# Side-chain swaps in a minibinder against a bacterial anti-sigma factor antagonist

Target, a bacterial anti-sigma factor antagonist: MIGNHLIYFGTAVFEPNGYITSNNVSDFQKELNSFIKNNSCKKFLVDMEQVEFIDSTGLIAMVSACRLAQSFNKKLSVCSLSPSVRIIFELTQLDQALEIYNDRQSYIYETSNNETLTI

Starting binder, 93 residues: SEEEESEEELRENLETIAEAVRSFRDALFNWDEDEDEFDYRKKLDISLVELGGGRYDLSMSVTERSDDEEESFSFSLEDYSLEELFEIIRELR

The two are predicted to dock like this:
Amino acid sequence: MIGNHLIYFGTAVFEPNGYITSNNVSDFQKELNSFIKNNSCKKFLVDMEQVEFIDSTGLIAMVSACRLAQSFNKKLSVCSLSPSVRIIFELTQLDQALEIYNDRQSYIYETSNNETLTI
Amino acid sequence: SEEEESEEELRENLETIAEAVRSFRDALFNWDEDEDEFDYRKKLDISLVELGGGRYDLSMSVTERSDDEEESFSFSLEDYSLEELFEIIRELR
């Protein structure tokens, strides 16, 4: 298991840690994909606070997870990107494929307010 | 002068890295998942080192291999604030 899993106000949260590189990307991708497929939630958040580094293989895994979520009519978001990870996400325009939030609290605030107003 | 040459060199390097990054991004989003693995011929490596006092060194490397050739370009931005780095990055995207 690459990270912690939990459910928080209808959002499934995945908390990976450490490095997401060629050494462990296969395990990371398997875990994240299974989390998306086997969880009944429609909203998914990858909390990157504990992630120290991500390389190009990790970016590929994130794109794959985004496509998988879309194929199941689920939404994948990320939060708590370190500056180095944020640079990679912005440079590759992955921030246009995934909604990025500053932290978990910002995610909850922005998504909860929108749901409340809808009803 | 040295500042003028550095500014022109910076612009040329940014244009080169921007083209390389666009190539990597295209591969990243147009990858055919029917193939078992992503073709590792394209790599993007980014290193951010904190110097202290809100100053950073950013190193970027883009590598592309095709058949018998490997092309790589490395570029560094030294002693910048995060705000300055993100302004530069946003000009590249």
């Amino acid at each position: 298991m690459i990270g912690n899993h939990l459910i928080y106000f209808g959002t499934a949260v995945f908390e990976p840690n450490g490095y997401i590189t060629s050494n462990n990307v296969s395990d990371f991708q398997k875990e994240l994909n299974s989390f998306i497929k086997n969880n009944s939630c429609k909203k998914f958040l990858v909390d990157m606070e504990q992630v120290e580094f991500i390389d190009s293989t990790g970016l590929i895994a994130m794109v794959s997870a985004c496509r998988l979520a879309q194929s199941f009519n689920k939404k994948l978001s990320v939060c708590s990107l370190s500056p180095s990870v944020r640079i990679i996400f912005e440079l590759t325009q992955l921030d246009q494929a995934l909604e990025i939030y500053n932290d978990r609290q910002s995610y909850i605030y922005e998504t909860s307010n929108n749901e409340t107003l809808t009803i | 002068s040295e500042e003028e040459e550095s500014e022109e060199e910076l612009r040329e390097n940014l244009e080169t890295i921007a083209e390389a990054v666009r190539s990597f991004r295209d591969a990243l989003f147009n990858w055919d998942e029917d193939e078992d693995e992503f073709d590792y011929r394209k790599k993007l490596d980014i290193s951010l080192v904190e110097l202290g006092g809100g100053r950073y060194d950013l190193s970027m490397s883009v590598t592309e291999r095709s058949d018998d050739e490997e092309e790589s370009f490395s570029f560094s931005l030294e002693d910048y604030s995060l705000e300055e780095l993100f302004e530069i990055i946003r000009e590249l995207r």

The site was mostly helical. Target L59, I60, V63, I87, I88, L91 and L94 offered hydrophobic surface, alongside the polar S56, S64, R67, E90, Q93 and D95. The binder met it with its first and third helices, a short second helix and part of its sheet.

All structures and binding outcomes here were predicted by a model, not measured in an assay. Each candidate was built on the baseline, the best design so far, and its swaps were kept only if it improved on that baseline.

## E33F+R90W

Binder E33 hydrogen-bonded to target S64. Binder R90 formed a salt bridge with target E90 but lay near the like-charged target R86. Following E33F+R90W, the binder was predicted to bind about as strongly as before, so the baseline stood. F33 rested against target S64 and R67, while W90 made no lasting contact. Either the lost polar bonds mattered little or the new packing offset them.

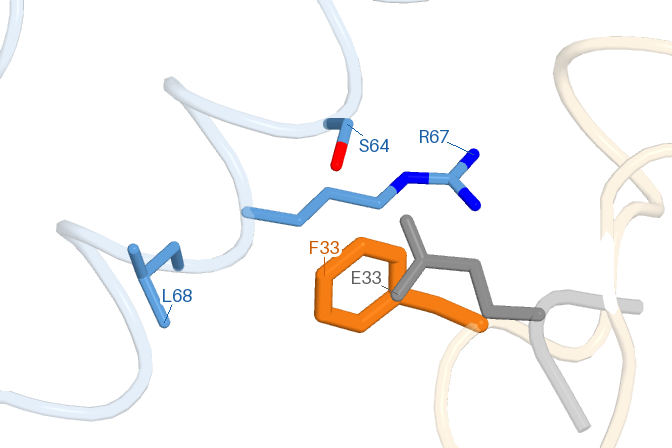
E33F beside target S64, R67 and L68, with the old side chain gray, the new one orange and target residues blue. Throughout, dashed lines are the polar contacts of just the one model drawn; the discussion ignores those that don't recur across predictions.

## L82V+R90H+R93K

Binder L82 touched target P83, and binder R90 paired with target E90. Binder R93 hydrogen-bonded to the backbone of that glutamate and formed a salt bridge with target D95. The predicted outcome was a steep decline. The model could not place this candidate confidently, leaving the cause uncertain. Lysine keeps arginine's charge but may not bridge the same partners.

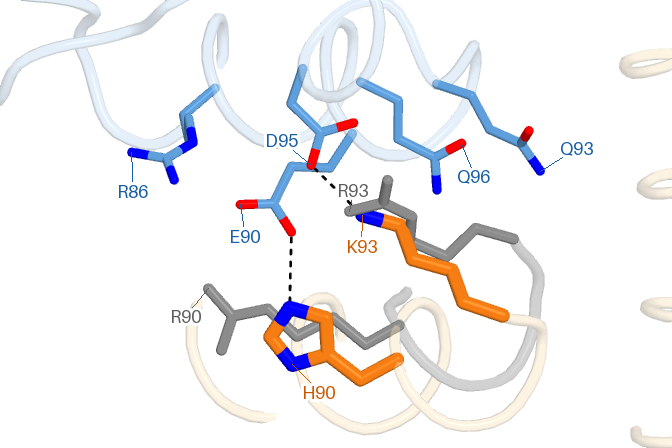
R93K and R90H near target R86, E90 and D95.

## F24L+E33S

Binder F24 lay against target S56, L59 and T92, and binder E33 bonded to target S64. Weaker binding was computed for F24L+E33S. L24 only grazed target T92, and S33 held no contact. Leucine was probably too small for the space the ring had filled, though the serine may have contributed.

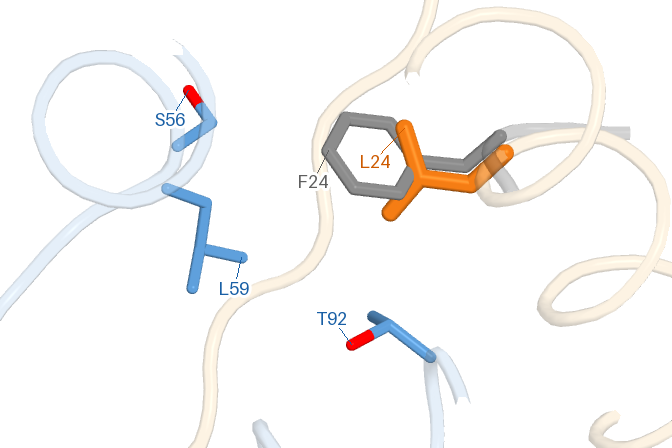
F24L with target S56, L59 and T92.

## F24L+R25I+F29W

Besides F24, this candidate changed binder R25, which touched target T92 and Q93, and binder F29, which met target V63, Q93, L94 and A97 and made a backbone hydrogen bond to target R67. It was predicted to bind more weakly. L24 lost contact and I25 merely brushed target V63. W29 met target V63, C66, R67 and A97, without the backbone bond. The first helix appeared less well seated.

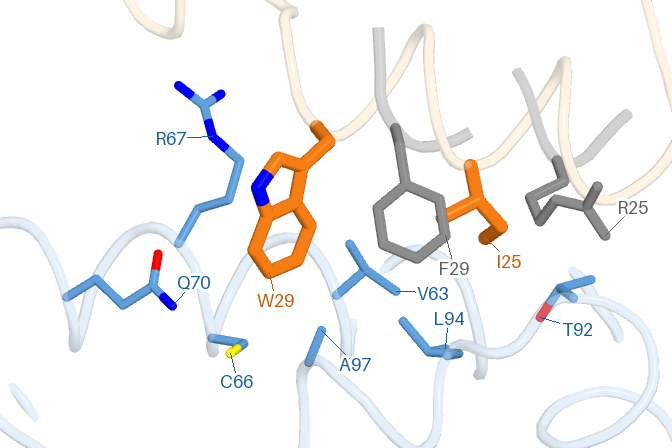
F29W and R25I among target V63, C66, R67, T92, L94 and A97.

## I89A+R93Q

Binder I89 covered target I87 and L91, while binder R93 linked target E90 and D95. The change brought a large decline in predicted binding. A89 reached only target L91, and the new glutamine made just glancing contacts. Binder I46 and L48 also left target I87. Losing hydrophobic cover and a salt bridge together plausibly loosened the third helix.

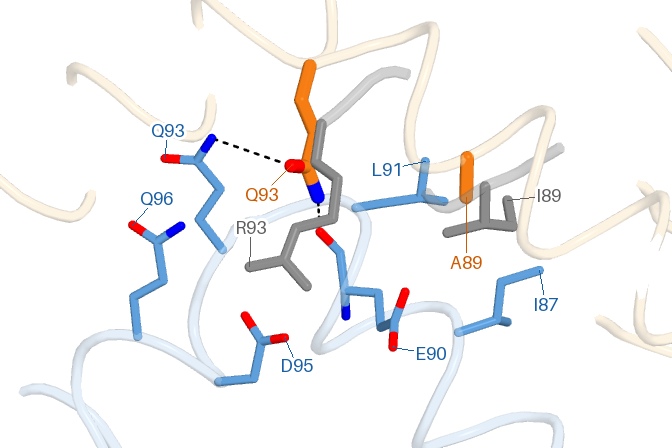
R93Q and I89A near target I87, E90, L91 and D95.

## L48Q+L92I

Binder L48, on the first strand, touched target P83, S84 and I87, and binder L92 touched target L91. Computed binding was weaker. Q48 hydrogen-bonded to the backbone of target S84 but gave up the other contacts, while I92 kept its partner. The new bond probably did not repay the lost nonpolar packing.

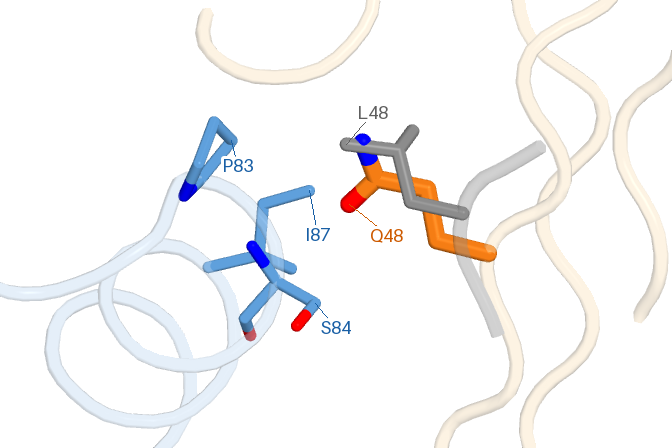
L48Q with target P83, S84 and I87.

## V21L+L58P+L82Y

Binder V21, L58 and L82 contacted target L91, I87 and P83, respectively. After these swaps, the binder was expected to bind more weakly. L21 stayed on target L91, P58 shifted to target S84, and Y82 had no stable partner. Proline lacks the backbone NH used in strand pairing, so it may also have distorted the binder's sheet.

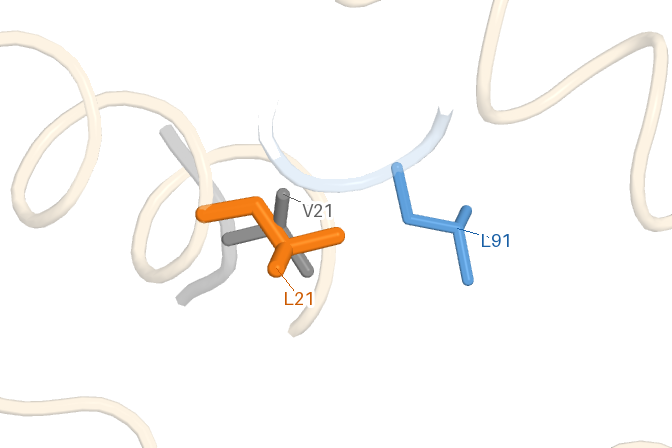
V21L beside target L91.

## F86L+R93E

Binder F86 spanned target R86, I87 and E90, and binder R93 engaged target E90 and D95. The modelled result was a decline. L86 no longer reached target R86, and E93 turned to target Q93 and Q96, hydrogen-bonding to the latter. A negative charge likely suited this acidic corner poorly, although the smaller leucine could share the blame.

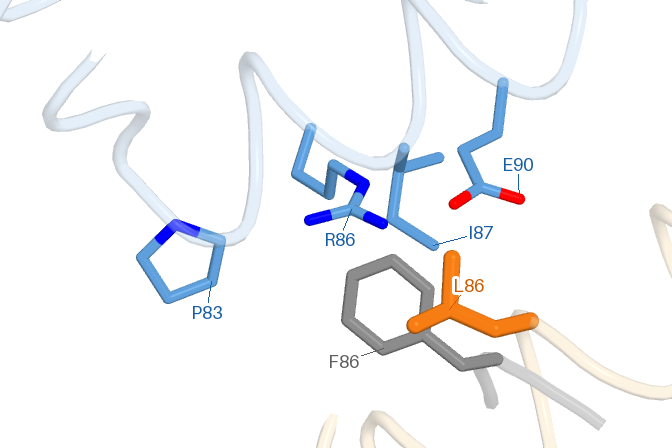
F86L with target P83, R86, I87 and E90.

## F24Q+L44S+R90L

Binder F24 sat against target S56, L59 and T92, binder L44 skimmed target S56 and T92, and binder R90 paired with target E90. Much weaker binding was computed, with no reliable placement of the binder. New contacts could not be read, but making two neighboring hydrophobic positions polar was a plausible cause.

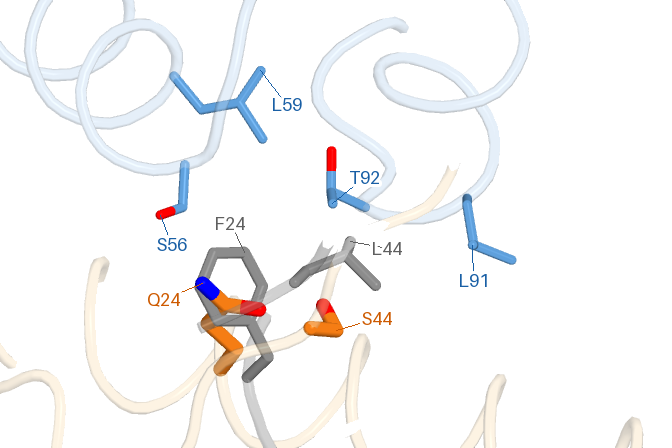
F24Q and L44S, laid onto the baseline's pose, near target S56, L59, L91 and T92.

## F29I+F38P+R90K

Binder F29 occupied the patch around target V63, L94 and A97. Binder F38 touched target I60, and binder R90 paired with target E90. This candidate was predicted to bind more weakly. P38 still met target I60, but neither I29 nor K90 kept a contact. Isoleucine branches close to the backbone and may have been the wrong shape for its patch, and proline may have strained the second helix.

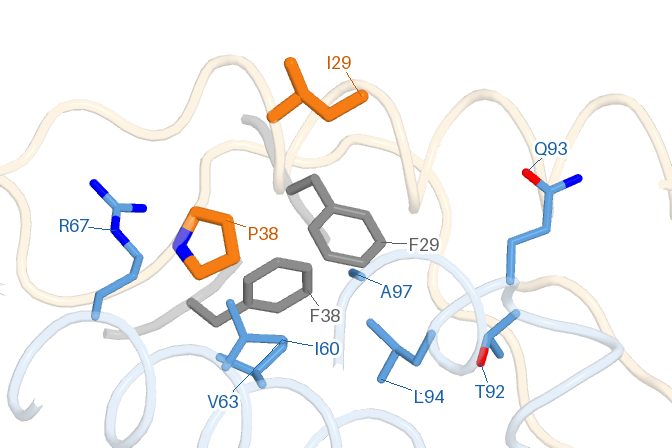
F29I and F38P near target I60, V63, R67, L94 and A97.

## R25K+L44F

Binder R25 leaned on target T92 and Q93, while binder L44 lightly touched target S56 and T92. The predicted outcome was an improvement, and this candidate became the baseline. K25 hydrogen-bonded to target Q93. F44 settled against target S56 and I60, with a backbone hydrogen bond to the serine, and binder L58 and M60 gained contact with target L91. The ring probably filled spare room. The backbone bond alone seemed insufficient, since unsuccessful candidates had made it too.

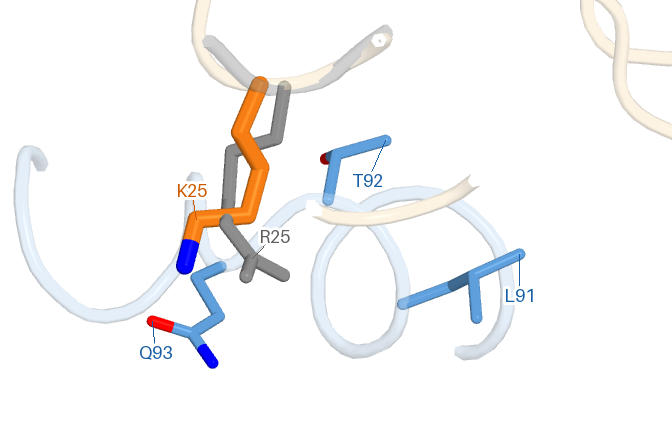
R25K with target L91, T92 and Q93.

## A18N+M60A

Binder A18 had no regular target contact, and binder M60 now rested on target L91. The model computed weaker binding for this pair. N18 stayed clear of the target, A60 hardly reached target L91, and binder L58 lost that contact too. Thinner cover over the leucine was the likeliest cause.

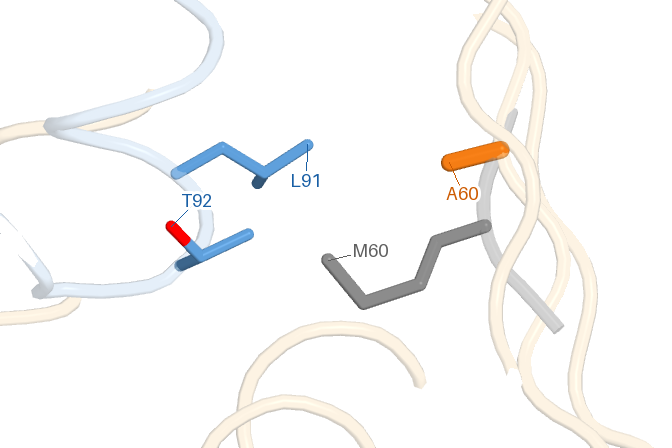
M60A beside target L91 and T92.

## I17W+F75I

Binder I17 made no persistent contact, and binder F75 just reached target L91. Following I17W+F75I, predicted binding was far weaker. W17 touched target L91 and I75 lost it. Binder F24 and L28 left target L59, and binder F44 lost its backbone bond. The contacts did not fully explain so large a drop; the swaps may have disturbed the binder's own core.

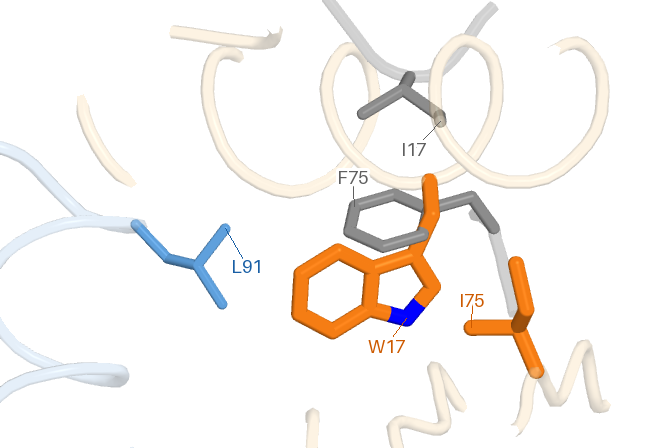
I17W and F75I around target L91.

## V21I+F24W+F29L

Binder V21 touched target L91, binder F24 met target L59 and T92, and binder F29 met target V63, L94 and A97. Predicted binding improved, giving a new baseline. I21 added target T92, and W24 added target S56 and I60. L29 preserved the phenylalanine's contacts, including the backbone bond to target R67. A benefit from the larger ring would fit the earlier declines with leucine and glutamine at binder position 24, though no swap was isolated.

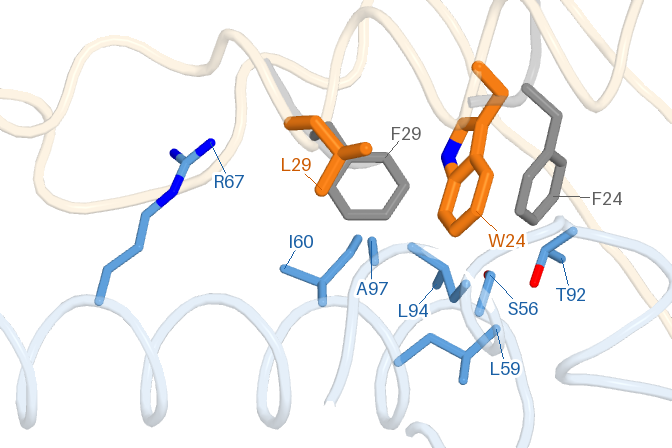
F29L and F24W among target S56, L59, I60, R67, T92, L94 and A97.

## L85I+R93M

Binder L85 touched target I87. Binder R93 still bonded to target D95 and the target E90 backbone, and also met target Q96. Computed binding was much weaker. I85 kept its partner, whereas M93 only lay against target Q93. Methionine has length but neither charge nor a hydrogen-bond donor, so the lost polar links were the likely cost.

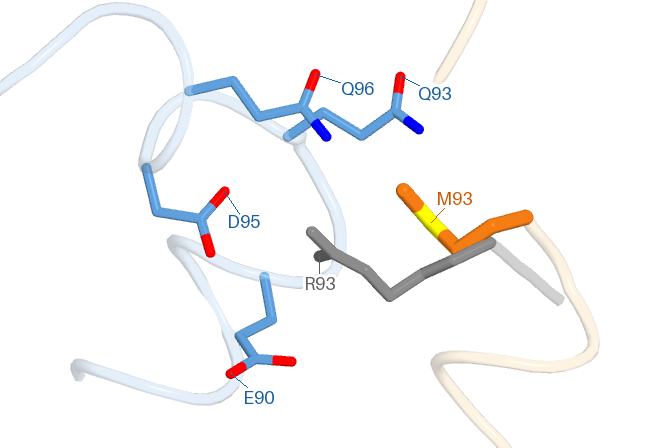
R93M with target E90, Q93, D95 and Q96.

## W31E+D39M

Binder W31, in a loop, made a backbone hydrogen bond to target R67, and binder D39 had no consistent contact. With W31E+D39M, the binder was predicted to bind more strongly, and both swaps were kept. E31 only brushed target R67, but M39 lay across target T57 and I60. Binder E35 gained hydrogen bonds to target Q29 and S64 and contact with target I60. The gain probably came from a better-seated second helix.

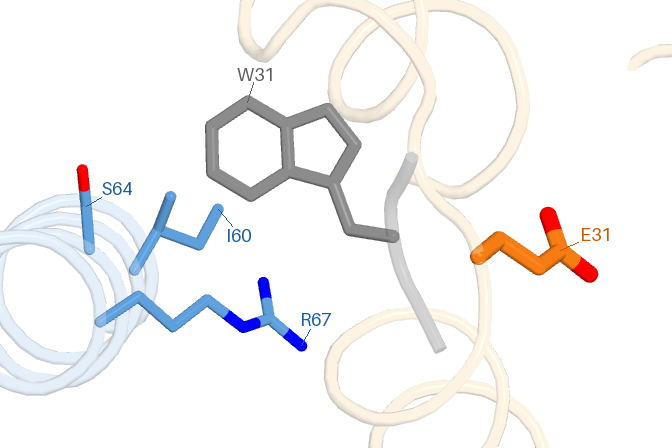
W31E near target I60, S64 and R67.

## The final design

The best design carried R25K+L44F, V21I+F24W+F29L and W31E+D39M. It was predicted to bind far more strongly than the start, with a confidently modelled interface.

Final sequence: SEEEESEEELRENLETIAEAIRSWKDALLNEDEDEDEFMYRKKFDISLVELGGGRYDLSMSVTERSDDEEESFSFSLEDYSLEELFEIIRELR

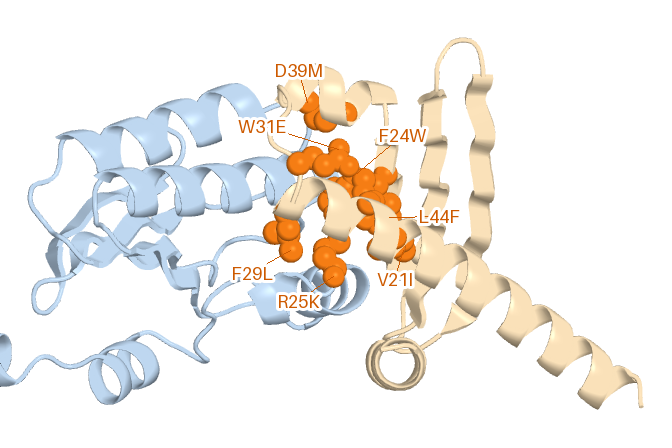
The final complex, target pale blue and binder pale orange, with side chains that differ from the start as orange spheres.

## What the target favored

Since swaps always came in groups, these preferences remained inferences. The predictions favored broad hydrophobic cover. Large aromatics at binder 24 and 44 served the region around target S56 and T92, while binder L28, F38 and M39 joined W24 on target I60. At binder 29, leucine or phenylalanine suited target V63, L94 and A97. Target I87 and L91 were covered by binder I21, M60, L82, L85, F86 and I89.

At the edges, the predictions favored arginine at binder 93, facing target E90 and D95; every candidate replacing it fared worse, even with lysine. Binder K25 and E35 supplied further hydrogen bonds, whereas the salt bridge from binder R90 appeared more negotiable.

The predictions argued against smaller or polar side chains at binder 24, 44, 48, 60 and 89, tryptophan or isoleucine at 29, proline within a strand or helix, and the I17W+F75I pair.